# Fitting a nanobody to a bacterial M67 family peptidase

This site on a bacterial M67 family peptidase poses a mixed chemical problem. The target's Glu23, Glu60, Glu61, Glu64 and Glu68 carry charges that are costly to bury, yet nearby isoleucines and prolines offer nonpolar surface. A binder has to accommodate both.

Target sequence: MKNETLTLAAHLIEAMIEHARNELPNECCGVLIGRYGVFERAIPITSIHPSPDSYFMSPEEQIEIFTELGKSGESFLGIYHSHPDGPAFPSGMDLKLAFHPEAVYLIISLKDRNHPEVRAYRIERENLSEILINTTAG

Starting nanobody: QVQLVESGGGLVQPGGSLRLSCVASGFTSTKYVVNWFRQAPGKEREFVAGVDVSGDSTYYADSVKGRFTVSRDDAKNTVYLQMNSLKPEDTGVYYCKRRKPYEAKALWGQGTQVTVSS

Folding the sequences together gives this model.
Amino acid sequence: MKNETLTLAAHLIEAMIEHARNELPNECCGVLIGRYGVFERAIPITSIHPSPDSYFMSPEEQIEIFTELGKSGESFLGIYHSHPDGPAFPSGMDLKLAFHPEAVYLIISLKDRNHPEVRAYRIERENLSEILINTTAG
Amino acid sequence: QVQLVESGGGLVQPGGSLRLSCVASGFTSTKYVVNWFRQAPGKEREFVAGVDVSGDSTYYADSVKGRFTVSRDDAKNTVYLQMNSLKPEDTGVYYCKRRKPYEAKALWGQGTQVTVSS
Repeated sequence: MKNETLTLAAHLIEAMIEHARNELPNECCGVLIGRYGVFERAIPITSIHPSPDSYFMSPEEQIEIFTELGKSGESFLGIYHSHPDGPAFPSGMDLKLAFHPEAVYLIISLKDRNHPEVRAYRIERENLSEILINTTAG
Repeated sequence: QVQLVESGGGLVQPGGSLRLSCVASGFTSTKYVVNWFRQAPGKEREFVAGVDVSGDSTYYADSVKGRFTVSRDDAKNTVYLQMNSLKPEDTGVYYCKRRKPYEAKALWGQGTQVTVSS
């Protein structure tokens, strides 16, 4: 049985929410990186073809980030995107396009603009399991 | 301080063309992404076209693909939007948005009005 939990500093959650708000009415996207499984940075990525109900991360920016990770020793840990008007739950298309089973997928819902919701998932061949977020101070 | 100023808007008949400019003033980096957005009265702002950091990757909303072309001239800190075969539904205020890669905040221009009427 898998009761997966991840620990996420509050400032990373706040950074992802800020990014999601700045991209309204369109979806935002980005990556989470860190060391030894510890999430350290949330990095905004340009969504090419910006849309209120889909995203597509810039391939050029992804290549640059992976090159920098190779130099810094940091690891790619997760992907986040936002749902301006939908719940914090993967759409059917999100499930089909989740090509990184090793990554944590975070979804930020701004459906209630005053109460953003962030949830995390593991997605493997369209199989979905929720990861409980333990938020730490700082 | 960096400012973005759009220009080139105006009144044009359907089927006509306009060329918008977005000029960045002040200290600027060459590592930035530029998107054009538009907003019609009573509607939300929508994406129109964009160009990535390299200038080689351009992307377009389906509604303008084949009619609009985005380009950039880094020596002039300027991004252009060439709008051909204009339709009344292209009417709106056009904004350029500049974002440095990997940063959440963006800089917006004040907009330029485009009106396409028969």

All structures here are computed, so every binding effect is a prediction rather than a measurement. Each design is built on and compared with the template, the best sequence so far. Mutations always belong to the nanobody, and numbering is sequential along each chain.

## Design 1

Problem: What does Thr30Ser + Ala104Pro + Lys105Asp do to binding?

Solution: Predicted binding is reduced, with no reliable pose. In CDR3, Ala104 rests against target His19, and its backbone hydrogen-bonds to target Asn22. Proline may distort that backbone, although the mutations at the more peripheral Thr30 and Lys105 could contribute.

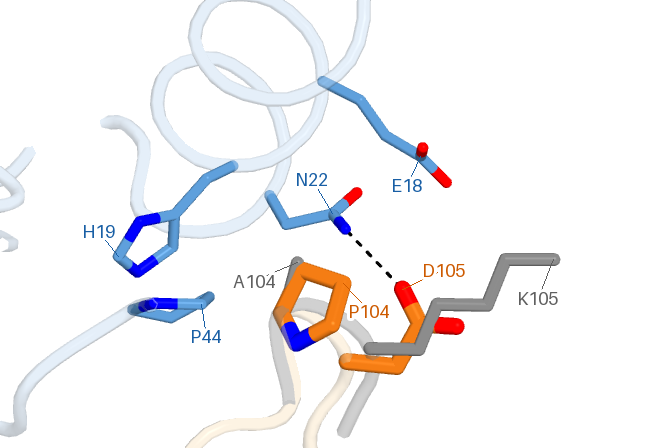
Ala104Pro + Lys105Asp near target His19 and Asn22, with old side chains gray, new ones orange and target residues blue. In every panel, a dashed line is a polar contact in that particular model; the text follows the consensus of the predictions, so the two can differ.

## Design 2

Problem: Up, down or flat: binding after Tyr59Arg?

Solution: Down, the prediction says, and the pose becomes uncertain. Tyr59 in CDR2 lies against target Ile48, His49 and Pro50. A flexible, charged arginine probably covers this patch less well than a ring.

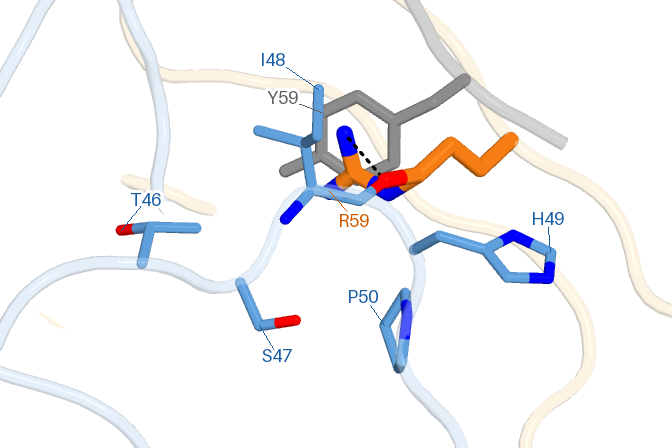
Tyr59Arg beside target Ile48, His49 and Pro50.

## Design 3

Problem: Does binding survive Val34Met + Lys105Asp intact?

Solution: No, it is predicted to weaken sharply, leaving no dependable pose. Val34 in CDR1 has no lasting target contact, and Lys105 only grazes target Glu18 and Asn22. These contacts do not explain so large a loss.

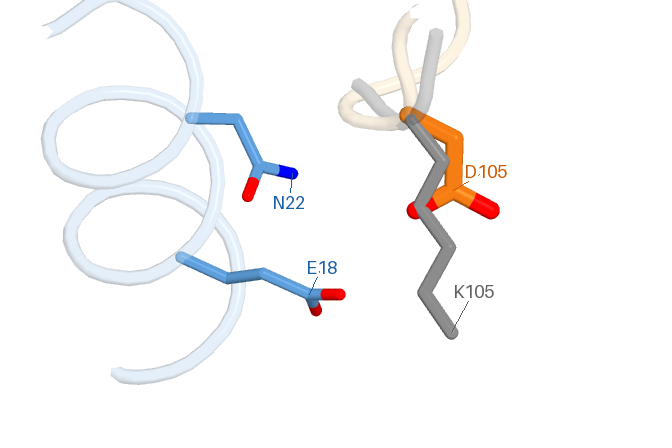
Lys105Asp near target Glu18 and Asn22.

## Design 4

Problem: Is Ser57Phe + Glu103Met + Ala104Thr neutral for binding?

Solution: No, it is predicted to be highly detrimental, and the binder's placement is unresolved. Phenylalanine cannot reproduce Ser57's hydrogen bond to target Glu60, and threonine may crowd target His19. Glu103 only brushes target Pro44. No mutation can be singled out.

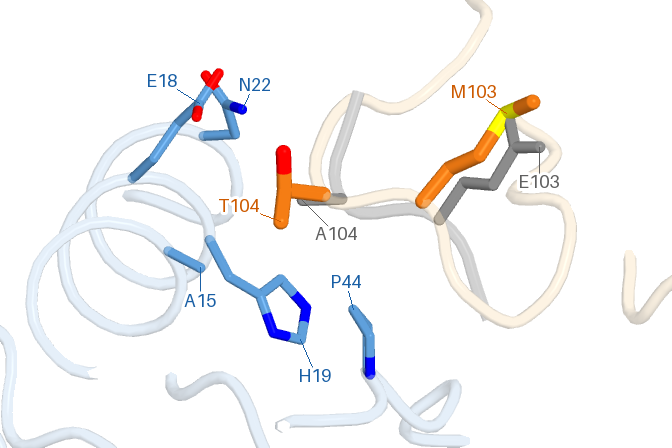
Glu103Met + Ala104Thr near target His19, Asn22 and Pro44.

## Design 5

Problem: How does Lys97Thr affect the bound state?

Solution: The modelled complex is strongly destabilised and has no settled pose. Lys97 in CDR3 forms a salt bridge with target Glu23, and threonine has neither the charge nor the reach to replace it.

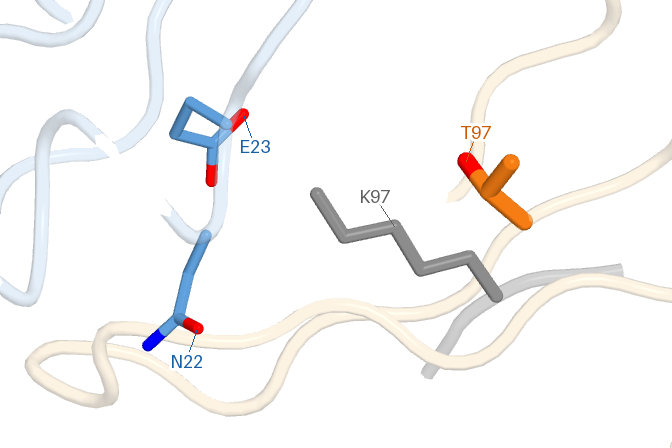
Lys97Thr near target Asn22 and Glu23.

## Design 6

Problem: Which direction does binding move with Ala104Arg?

Solution: Steeply downward in the prediction, with no credible pose. Alanine's methyl group sits against target His19, and arginine probably needs more room than this spot offers.

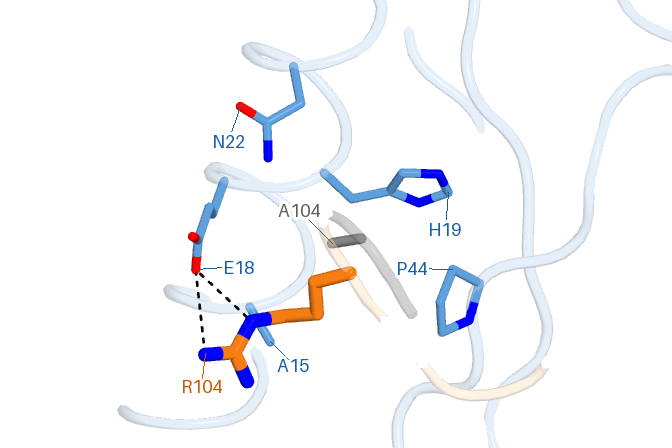
Ala104Arg near target Glu18, His19 and Asn22.

## Design 7

Problem: What is the binding consequence of Asp52Asn?

Solution: Predicted binding is enhanced. Asp52 in CDR2 hydrogen-bonds to target Ser58 but holds a negative charge near target Glu60 and Glu61. Neutral asparagine hydrogen-bonds to Glu60 instead, while the binder's Ser54 loses its bond to that residue. Relief of repulsion likely explains the gain, and Asn52 enters the template.

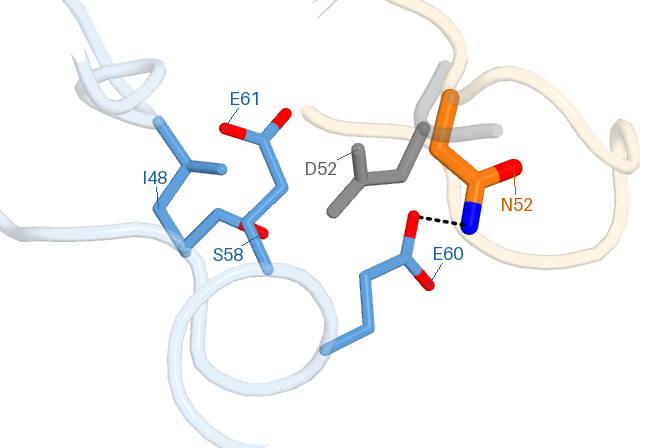
Asp52Asn beside target Ser58, Glu60 and Glu61.

## Design 8

Problem: Up, down or flat: binding after Arg99Ala + Pro101Ala?

Solution: Far down, by prediction, with no trustworthy pose. In CDR3, Arg99 packs against and hydrogen-bonds to target Thr46, whereas Pro101 only skims target Glu61. Losing arginine is the likelier cause, though the loop may also become floppier without proline.

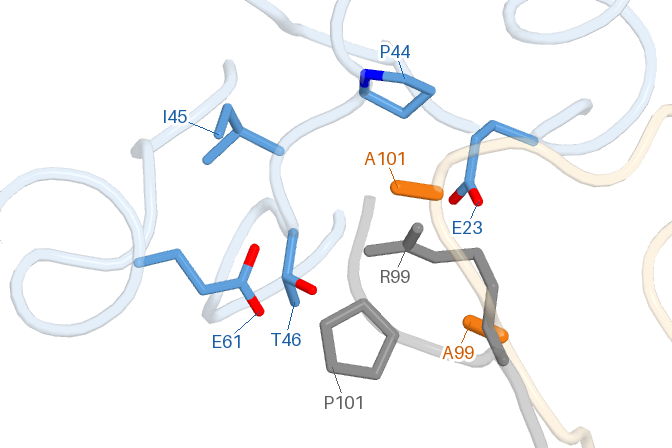
Arg99Ala + Pro101Ala laid onto the template's pose, near target Thr46 and Glu61.

## Design 9

Problem: Does binding survive Tyr59Val + Arg99Met + Ala104Ser intact?

Solution: No, modelled binding weakens greatly and the pose is undefined. Valine removes the ring against target Ile48 and His49, methionine lacks arginine's hydrogen-bond donors for target Thr46, and serine adds a hydroxyl by target His19. Any of these could be responsible.

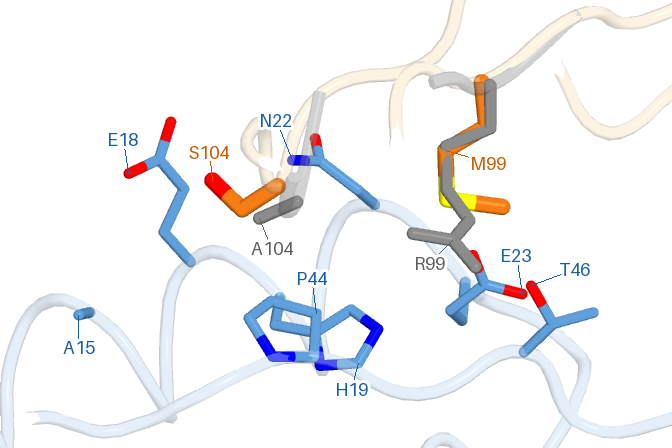
Arg99Met + Ala104Ser laid onto the template's pose, near target His19, Asn22 and Thr46.

## Design 10

Problem: Is Val33Ile + Asp56Pro neutral for binding?

Solution: No, it is predicted to be detrimental. Position 33 in CDR1 lightly touches target Thr46 and Glu61 both before and after, and position 56 in CDR2 makes no persistent contact either way. The contacts leave the decline unexplained.

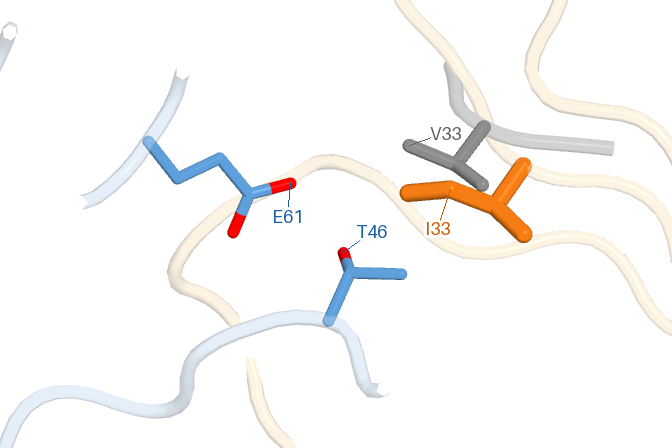
Val33Ile near target Thr46 and Glu61.

## Design 11

Problem: How does Asn52Met + Tyr59Ser affect the bound state?

Solution: It is greatly destabilised in the model, with no clear pose. Methionine cannot donate Asn52's hydrogen bond to target Glu60, and serine is probably too small to cover target Ile48 and His49. Their effects cannot be separated.

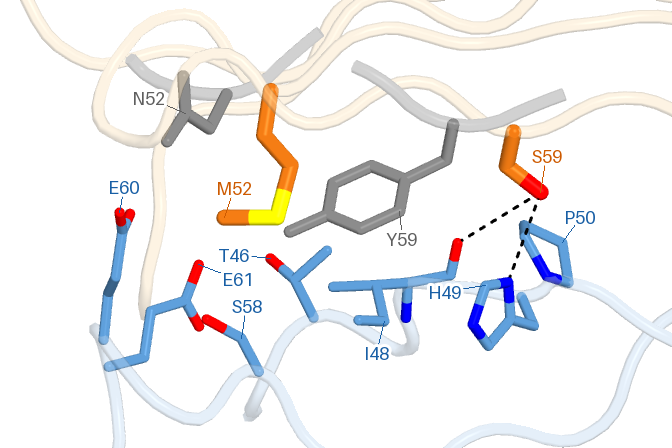
Asn52Met + Tyr59Ser near target Ile48, His49 and Glu60.

## Design 12

Problem: Which direction does binding move with Lys97Ala?

Solution: Sharply downward, as computed, and no convincing pose emerges. Like threonine, alanine cannot pair with target Glu23, which suggests that the salt bridge anchors the binder.

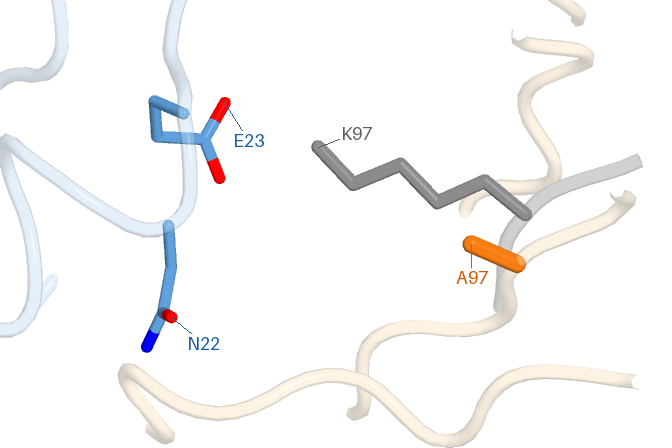
Lys97Ala near target Asn22 and Glu23.

## Design 13

Problem: What is the binding consequence of Val33His?

Solution: Predicted binding is greatly reduced, with the pose in doubt. Valine has only slight contact with target Thr46 and Glu61, so lost contacts explain little. Since isoleucine also appears in a weaker design, space here may be tight.

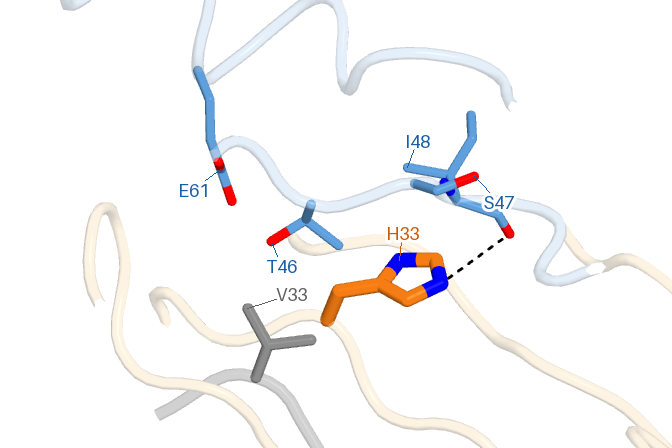
Val33His near target Thr46 and Glu61.

## Design 14

Problem: Up, down or flat: binding after Tyr102Trp?

Solution: Far down in the model, without a reliable pose. Tyr102 in CDR3 nestles among target Ile43, Ile45, Glu61, Glu64 and Ile65, hydrogen-bonding to Glu64. Tryptophan's broad, rigid rings may not fit there or present a donor at a suitable angle.

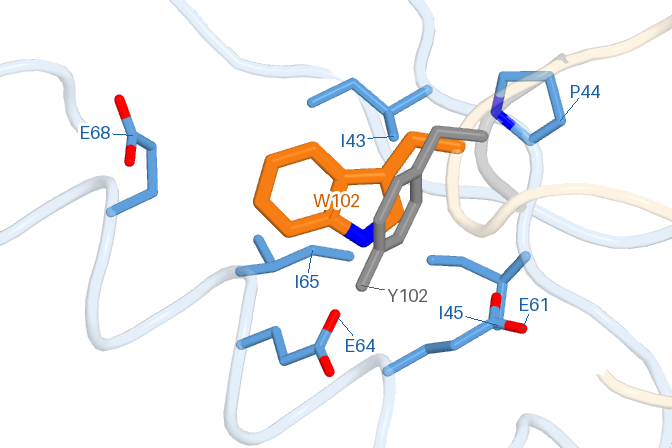
Tyr102Trp among target Ile43, Ile45, Glu61, Glu64 and Ile65.

## Design 15

Problem: Does binding survive Tyr59Trp + Pro101Ile intact?

Solution: Yes, and it is predicted to improve. Trp59 keeps contact with target Ile48, trading His49 for Thr46 and Pro50. Ile101 packs against target Glu61, which proline only skimmed. Fuller packing at either position may account for the gain, and both mutations join the template.

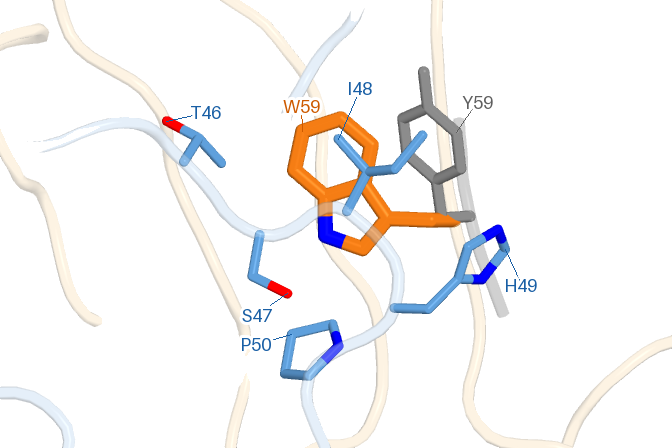
Tyr59Trp beside target Thr46, Ile48, His49 and Pro50.

## Design 16

Problem: Is Lys31Arg + Ser57Gly + Glu103Ala neutral for binding?

Solution: Yes, it is predicted to be about neutral, so the template stays unchanged. In CDR1, arginine preserves lysine's salt bridge to target Glu64. Gly57 gives up a faint contact with target Glu60, and position 103 still brushes target Pro44. The binder's Tyr102 gains a hydrogen bond to the backbone of target Glu61, and its Asp56 no longer sits near target Glu60, without evident net benefit.

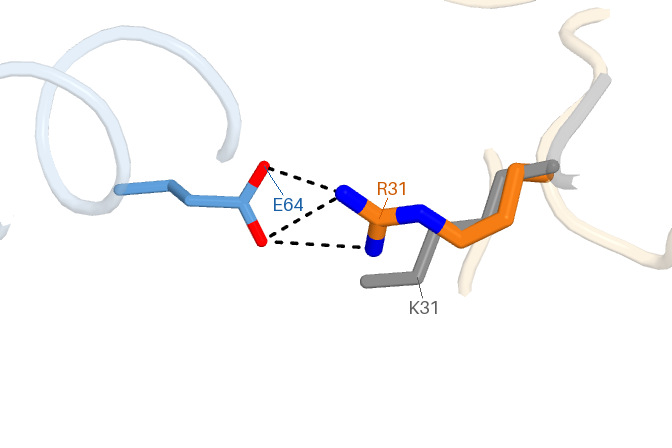
Lys31Arg beside target Glu64.

## Design 17

Problem: How does Lys31Arg + Asn52Tyr + Tyr102Arg affect the bound state?

Solution: The modelled complex is stabilised, and these mutations are all kept. Arg31 maintains the salt bridge to target Glu64. Where Asn52 now only grazes target Glu60, Tyr52 packs against Glu60 and Glu61 and hydrogen-bonds to Ser58 and Glu61. Arg102 retains only target Ile43 from tyrosine's packing but forms salt bridges with Glu64 and Glu68.

Elsewhere, the binder's framework Glu44 meets target Pro25, and its Asp56 no longer lies close to target Glu60. Better matching of the acidic surface plausibly explains the gain, though no mutation is tested alone.

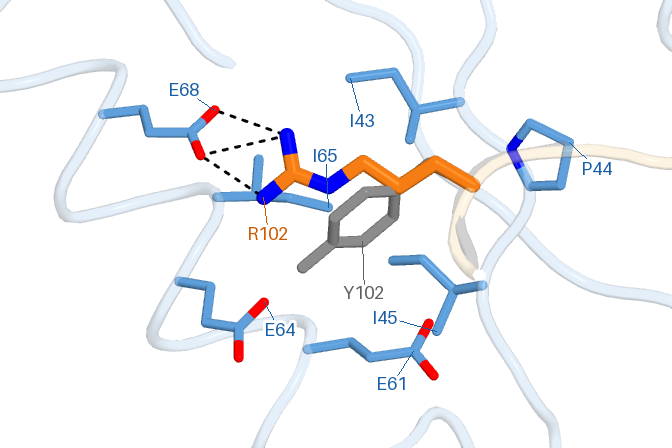
Tyr102Arg near target Ile43, Glu64 and Glu68.

## The overall best

Design 17 carries Lys31Arg + Asn52Tyr + Tyr59Trp + Pro101Ile + Tyr102Arg, with position 52 having begun as aspartate. It is predicted to bind far better than the starting nanobody, and its modelled interface is confident.

Final nanobody: QVQLVESGGGLVQPGGSLRLSCVASGFTSTRYVVNWFRQAPGKEREFVAGVYVSGDSTWYADSVKGRFTVSRDDAKNTVYLQMNSLKPEDTGVYYCKRRKIREAKALWGQGTQVTVSS

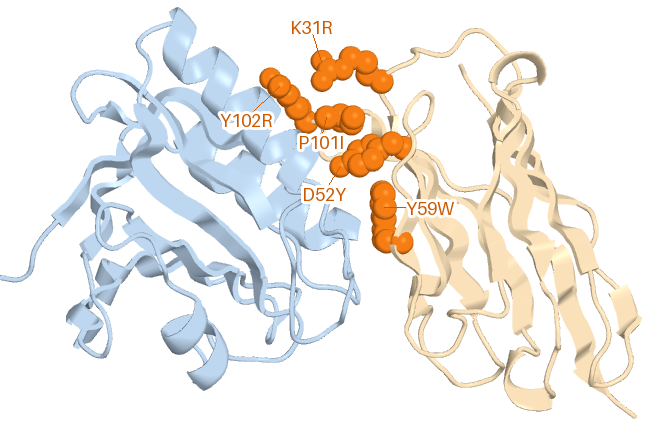
The whole final complex, with the target pale blue, the binder pale orange and side chains that differ from the start as orange spheres.

## What this target wants

The predictions favor positive charges that reach the target's glutamates: Lys97 for Glu23, lysine or arginine at 31 for Glu64, and Arg102 for Glu64 and Glu68. Position 52 suits a neutral hydrogen-bond donor facing target Glu60 and Glu61, either asparagine or the final design's tyrosine.

Along target residues 46 to 50, they favor an aromatic ring at 59 and Arg99 hydrogen-bonding to Thr46, with framework Phe47 against Pro50. Ile101 adds packing on target Glu61, while Val33 and Ala104 seem best left compact. Support for Tyr52, Trp59, Ile101 and Arg102 comes only from combined mutations.

The predictions argue against negative charge at 52, short neutral residues at 97, arginine at 59, tryptophan at 102 and extra bulk at 33 or 104. Positive charge appears to help only where it has room and an acidic partner.